The site on this target, a DUF5611 domain-containing protein from Euryarchaeota, poses a mixed chemical problem. Its helices expose small hydrophobic patches among charged and polar side chains, while a neighbouring strand and loop offer hydroxyls and bare backbone. A binder has to cover the greasy parts while replacing the hydrogen bonds that the polar parts otherwise make with water.

Target sequence: MQEYPVKRTHIKVLPENITAKITEHFGAAPVEKDGWFTISYGALESMQVKLGDAKKSIIIATVSKQGIEDEQVILDTNKRFRRYLDDVTGYSTKERVKKAKSVE

Starting nanobody (VHH): EVQLVESGGGLVQPGGSLTLSCAASGFTFRDNDMAWYRQAPGKKRELVAYIYLDGETNYMKSVKGRFTISRDNAKNSVYLQMNSLRAEDTAVYYCAAADEDEDKFYWGQGTLVTVSS

Predicted complex (target, then binder):
Amino acid sequence: MQEYPVKRTHIKVLPENITAKITEHFGAAPVEKDGWFTISYGALESMQVKLGDAKKSIIIATVSKQGIEDEQVILDTNKRFRRYLDDVTGYSTKERVKKAKSVE
Amino acid sequence: EVQLVESGGGLVQPGGSLTLSCAASGFTFRDNDMAWYRQAPGKKRELVAYIYLDGETNYMKSVKGRFTISRDNAKNSVYLQMNSLRAEDTAVYYCAAADEDEDKFYWGQGTLVTVSS
């Protein structure tokens, strides 16, 4: 699992955007359980997202599908995943990787 | 300048094994997804395996269970372990780094793998 800090300008809208941006970028309605929002899409068997304890970050857990027949499924999924994180966190991929930490 | 240098290709018998390596330079390796592609004669280049910056992997159906992609961020390297090789695995194998901003890949020069009795 990875924890991504959310940019100060995005913290106020984070409780709303954590799910609204799932629908926007993946076209899927997340299932909520115990604070986790879960979807399946493309090359993701699952993507689970929750608010961090201070509501200034998000925590993401992913499970990848295997045996993909069409590489465009992988590339499309990756593009949507990046766009989701950009919108929710306010950071680019390079910025997120520098700020991210593993959580267990 | 982005550079990807593959090594470890060669001639191997069916059922054999081979390990490919790719040394990367000219970019922040840990910030990029990596992949192996291959191109058989007369065919388009095709994805073999994809590895994300967090270590998650995807395998194409044709290689699942036989090939393993891995990365070592300390060595700026990505690897492809190929087991149970078949004649249809004969191809030039390319290391690739994903350019997220341009929705494209940077490519290595390739290493030839020939599977023949």

Numbering runs sequentially along each chain, not by an antibody scheme. All structures and changes in binding here come from computation, not experiment. Each variant is built on, and compared with, the incumbent, meaning the best design so far.

## Variant 1: D31N and Y52F

In the starting binder, Asp31 of CDR1 rests against target Val97, and Tyr52 of CDR2 both touches and hydrogen-bonds to target Asn78. The pair of substitutions ranks worse. No reliable complex is predicted. Losing the tyrosine hydroxyl is a plausible cause, but its effect cannot be separated from that of D31N.

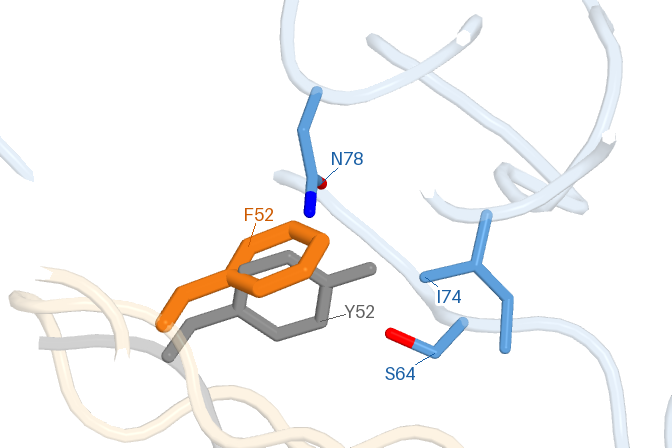
Y52F, with the old side chain in gray, the new one in orange, and target Ser64, Ile74 and Asn78 in blue. Here and below, any dashes link polar atoms that lie close in one sampled model; only those that persist from model to model count as bonds in the text.

## Variant 2: L53I

Leu53 in CDR2 leans on target Val97. With isoleucine there, the ranking is essentially unchanged, and the start remains the incumbent. Ile53 reaches the same valine, so the two isomers appear to do a similar job in this setting.

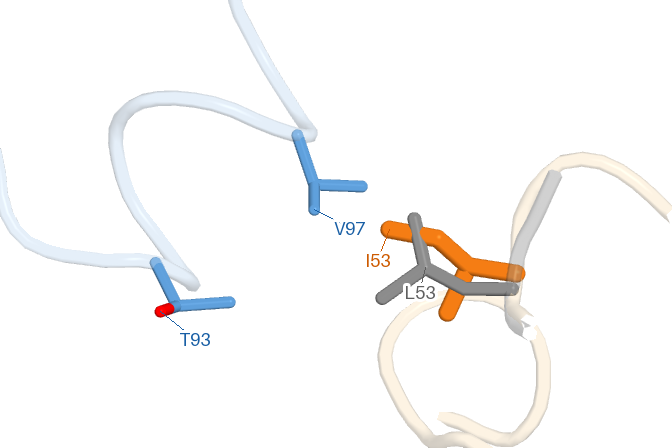
L53I beside target Thr93 and Val97.

## Variant 3: R30K and N58D

Arg30 in CDR1 only grazes target Val97, whereas Asn58 in CDR2 hydrogen-bonds to the backbone of target Lys65 and contacts Ile74. This variant ranks far worse, and its placement on the target is uncertain. Suspicion falls on N58D, which alters the more engaged residue, though the pair alone cannot settle that.

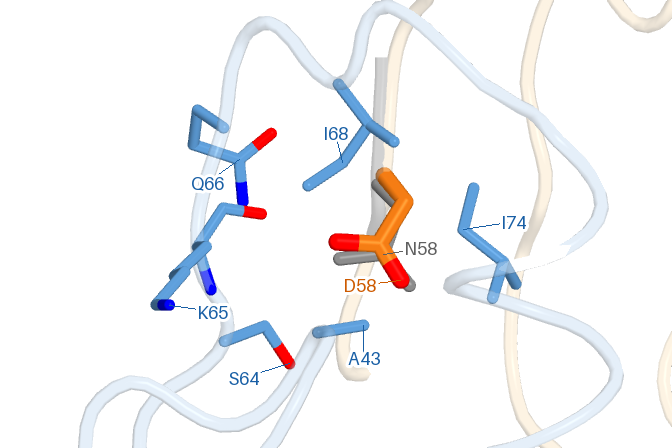
N58D, with the variant laid onto the earlier pose, near target Lys65, Gln66 and Ile74.

## Variant 4: N58D

Here only binder Asn58 changes, the residue that meets the target's Lys65 backbone and Ile74. It too ranks far worse, with no dependable pose, so N58D is sufficient for the drop. Asparagine's amide can donate a hydrogen bond to a backbone carbonyl. Aspartate has nearly the same shape but cannot donate, and probably leaves a poorly solvated charge beside the isoleucine.

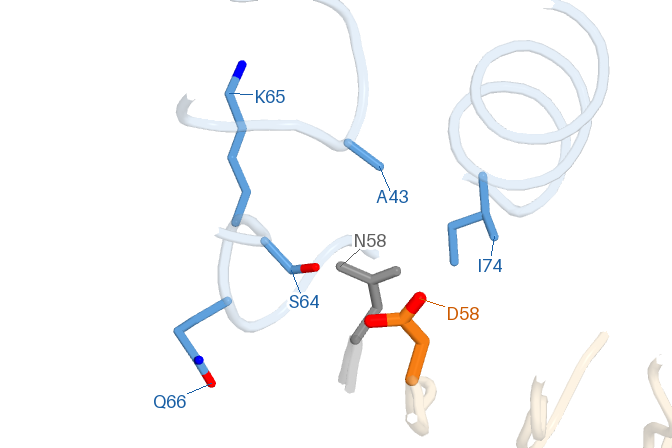
N58D among target Ser64, Lys65, Gln66 and Ile74.

## Variant 5: Y50D and D103W

Tyr50 in CDR2 covers target Ile74 and hydrogen-bonds to Asn78, while Asp103 in CDR3 forms a salt bridge with target Lys79. Replacing both ranks far worse. The complex is too uncertain to read new contacts from. Trading an aromatic ring for a charge against a hydrophobic patch could be responsible, as could giving up the salt bridge.

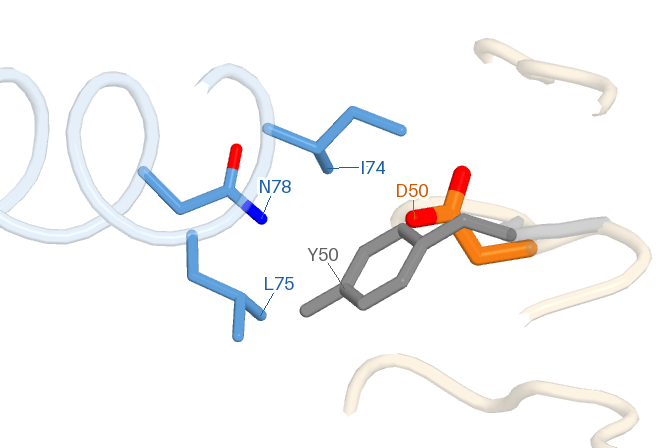
Y50D, superimposed on the earlier pose, with target Ile74, Leu75 and Asn78.

## Variant 6: D31R and N58D

These substitutions replace binder Asp31, next to target Val97, and binder Asn58, the partner of the target's Lys65 backbone. The result ranks far worse and has no well-defined binding mode. N58D could account for that by itself, so all we learn about Arg31 is that it provides no rescue.

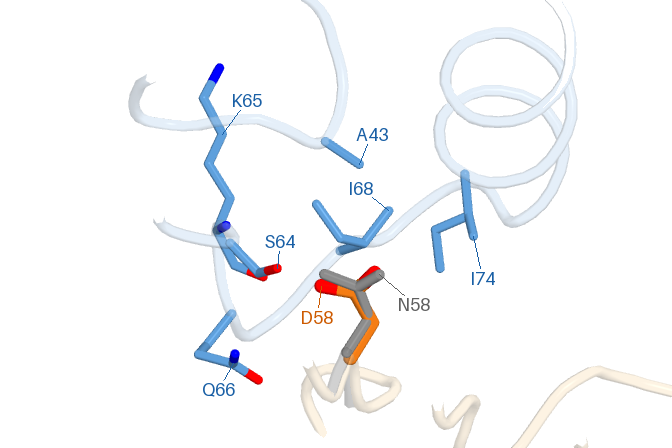
N58D, overlaid on the earlier pose, near target Lys65, Ile68 and Ile74.

## Variant 7: E100R and F105M

Both positions lie in CDR3. Glu100 sits against target Arg82, bonds to it through the backbone and hydrogen-bonds to target Thr93; Phe105 touches target Leu75. Together the substitutions rank worse. No trustworthy pose emerges, but an arginine next to Arg82 may be repelled, and methionine may cover Leu75 less well than a ring.

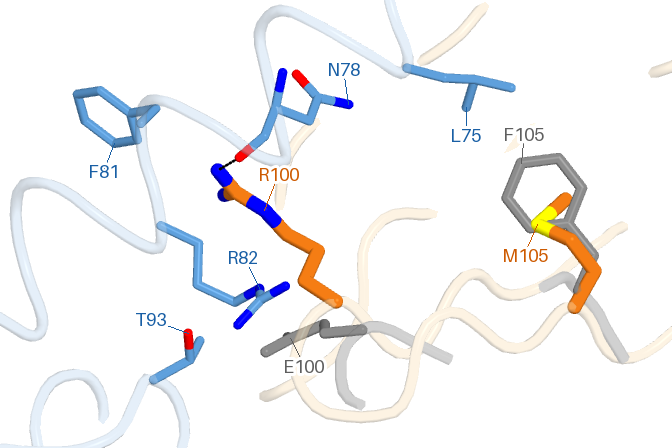
E100R and F105M with target Leu75, Arg82 and Thr93.

## Variant 8: N32Y

Asn32 in CDR1 has no consistent contact with the target. Tyrosine ranks better, and this variant becomes the incumbent. Tyr32 lies against target Lys94, and binder Asp101 gains a salt bridge to that lysine and a contact with target Thr93. The larger side chain probably spans a gap, and an aromatic ring suits the hydrocarbon stem of a lysine.

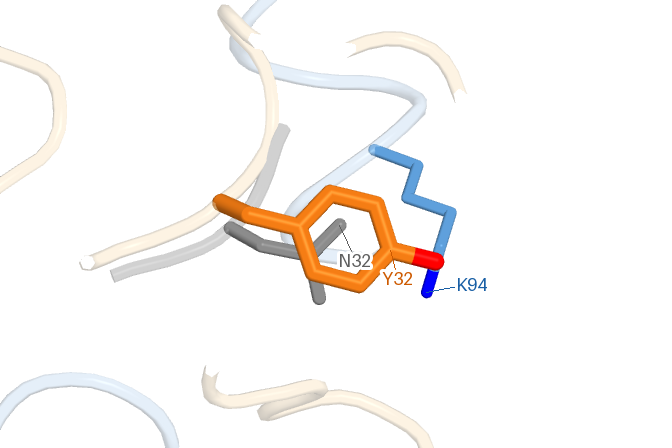
N32Y next to target Lys94.

## Variant 9: Y52L and E56S

In CDR2, Tyr52 touches and hydrogen-bonds to target Asn78, and Glu56 bonds to both the side chain and backbone of target Ser64. The double substitution ranks far better, so both changes are carried forward with Tyr32.

Leu52 still touches Asn78, without the hydrogen bond, and Ser56 bonds to target Thr62. CDR1 also engages differently: its Asp33 forms a salt bridge with target Arg82, its Arg30 meets target Val97, and its Asp31 meets target Lys94. Meanwhile binder Tyr32 leaves Lys94, and binder Tyr50 and Asn58 lose their hydrogen bonds to Asn78 and the Lys65 backbone, respectively. The smaller side chains may let the whole binder settle differently, though neither can take the credit from this comparison.

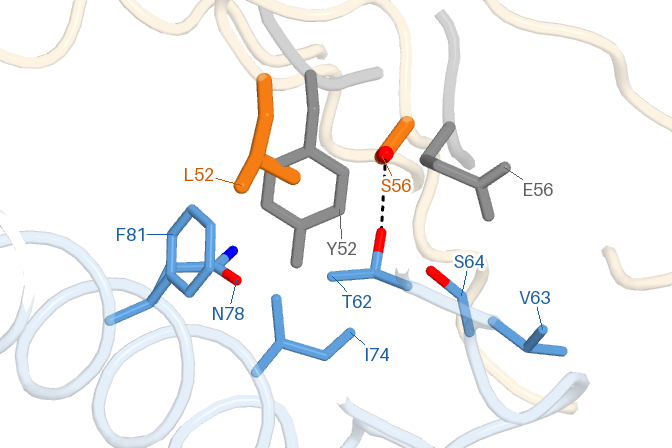
Y52L and E56S with target Thr62, Ser64, Asn78 and Phe81.

## Variant 10: S56E

Binder Ser56, hydrogen-bonded to target Thr62, returns to glutamate while Leu52 stays. The reversion ranks far worse, even though Glu56 bonds to target Ser64 again and binder Leu53 regains target Val97. Serine therefore matters in this background. A short, neutral hydroxyl likely fits against the strand more easily than a long carboxylate that is costly to strip of water.

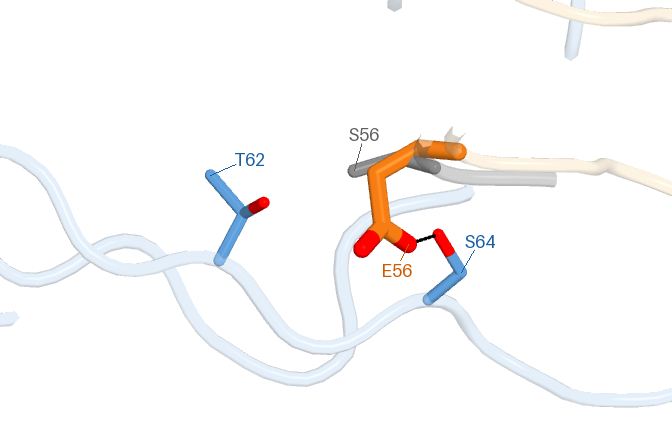
S56E beside target Thr62 and Ser64.

## Variant 11: L53I

In the present incumbent, binder Leu53 only brushes target Thr93 and Val97. Isoleucine now ranks better and is kept. Ile53 makes firm contact with Val97, although binder Glu100 ends up near the like charge of target Asp86. The same substitution is neutral in variant 2, where leucine already reaches the valine, so the beta-branched shape presumably helps by restoring a contact that has loosened.

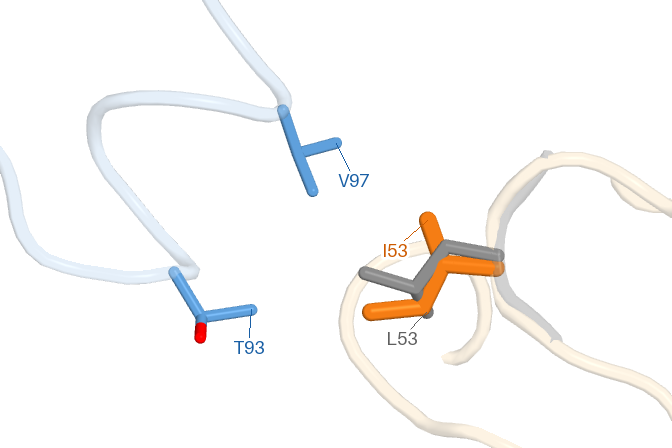
L53I with target Thr93 and Val97.

## Variant 12: D31W and Y50S

Binder Asp31 touches target Lys94. Binder Tyr50 spreads over target Ile74, Leu75 and Asn78 and hydrogen-bonds to Arg82. Against the incumbent, this combination ranks far worse.

Trp31 finds target Tyr4 and Arg96, but Ser50 hardly reaches Ile74 and Asn78. Other CDR2 links to target Gln2, Gln66 and Asn78 disappear. In CDR3, Glu102 gains a salt bridge to target Lys94, while Asp101 approaches the like-charged target Asp86. Removing the tyrosine ring seems the likeliest cost, but the bulky tryptophan may contribute.

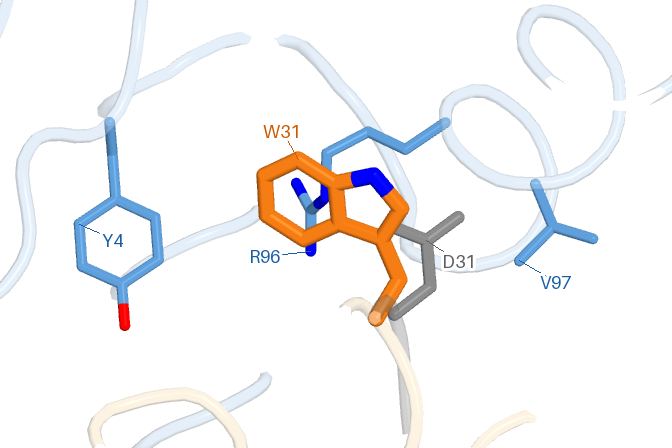
D31W, with the old binder laid onto the new pose, near target Tyr4, Arg96 and Val97.

## Variant 13: D31R and L52K

Positive charges replace binder Asp31, against target Lys94, and binder Leu52, against target Asn78. The variant ranks worse. Arg31 touches target Lys94 and Val97 but sits close to the charges of Lys94 and Lys98. Lys52 keeps the Asn78 contact, and binder Glu100 is no longer close to target Asp86. Repulsion at position 31, partial burial of a charge at 52, or both could explain the decline.

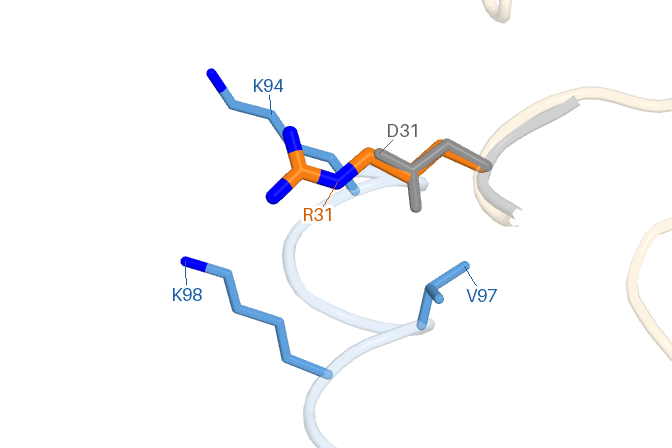
D31R among target Lys94, Val97 and Lys98.

## Variant 14: Y59M and F105V

Tyr59 in CDR2 touches target Gln66 and uses its backbone to bond with Gln66, Gly67 and Ile68. Phe105 in CDR3 now just skims target Leu75. The variant ranks level with the incumbent, which stays in place.

Met59 retains the Gln66 and Gly67 interactions but not the Ile68 bond, and Val105 has no lasting contact. Binder Thr57 and Met60 lose links to target Ser64 and Asp70, respectively, while binder Glu100 moves clear of target Asp86. The tolerance makes sense if position 59 works mostly through its backbone and 105 is peripheral.

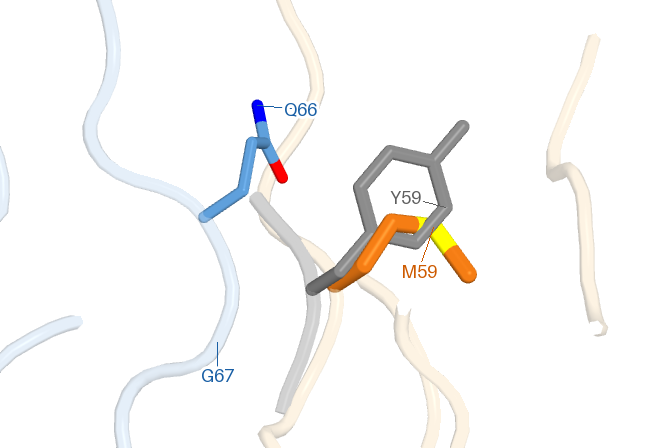
Y59M alongside target Gln66 and Gly67.

## Variant 15: L52E

Binder Leu52, which rests on target Asn78, becomes glutamate. This single change ranks far worse. Glu52 still touches Asn78, but its CDR2 neighbours let go: Asp54 loses target Gln2, Thr57 its backbone bond to target Ser64, and Asn58 its hydrogen bond to Asn78. With target Phe81 nearby, this spot is probably too sheltered for a carboxylate.

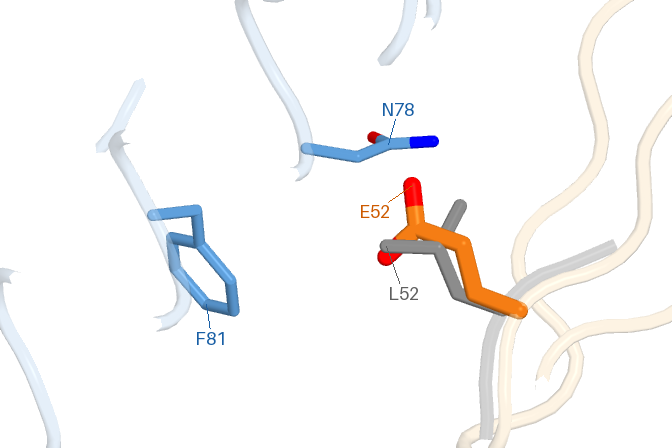
L52E near target Asn78 and Phe81.

## Variant 16: L52F and E102D

Binder Leu52 contacts target Asn78, and Glu102 in CDR3 lies against target Lys79 in a salt bridge. With both replaced, the design ranks far worse and cannot be placed reliably on the target. Phenylalanine may be too bulky for the space leucine occupies, or the shorter aspartate may fall short of Lys79.

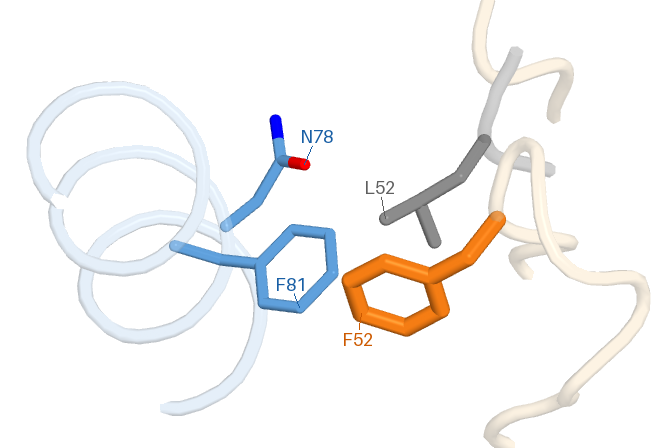
L52F beside target Asn78 and Phe81.

## The overall picture

The best design is variant 11, which carries N32Y, Y52L, L53I and E56S. It ranks far better than the start, and its interface is predicted with confidence.

Final sequence: EVQLVESGGGLVQPGGSLTLSCAASGFTFRDYDMAWYRQAPGKKRELVAYILIDGSTNYMKSVKGRFTISRDNAKNSVYLQMNSLRAEDTAVYYCAAADEDEDKFYWGQGTLVTVSS

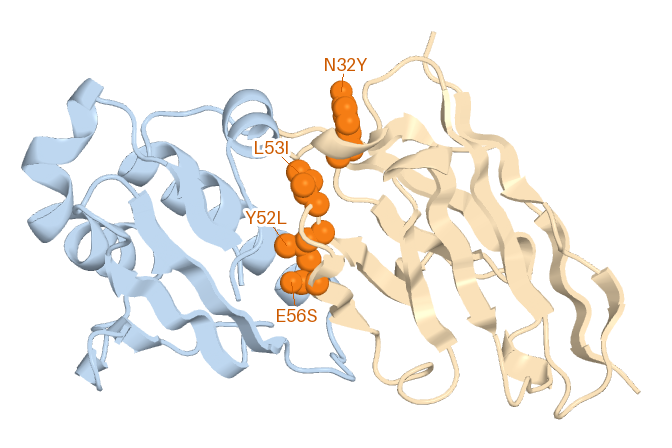
The whole final complex, with the target in pale blue, the binder in pale orange and the side chains that differ from the start as orange spheres.

The predictions favor an interface carried by CDR2 and the adjoining framework. Binder Thr57, Tyr59 and Lys61 make backbone hydrogen bonds along the target from Ser64 to Ile68, while binder Leu47 and Met60 sit against target Glu71. Among binder side chains, the preferred set is a tyrosine at 50 over target Ile74 and Leu75, a medium aliphatic residue at 52 against Asn78, isoleucine at 53 for Val97, a small hydroxyl at 56 for Thr62, and a neutral amide at 58. Around this core, binder Asp33 and Glu102 pair with target Arg82 and Lys79. Tyrosine at binder position 32 helps when introduced, although its direct contact does not persist.

The clearest thing to avoid is an acidic side chain at binder position 52, 56 or 58, each of which sharply weakens predicted binding on its own. More tentatively, because the evidence comes from paired substitutions, the predictions also disfavor a small residue at 50, phenylalanine or lysine at 52, and arginine at 31 or 100, where the binder faces positive charge on the target.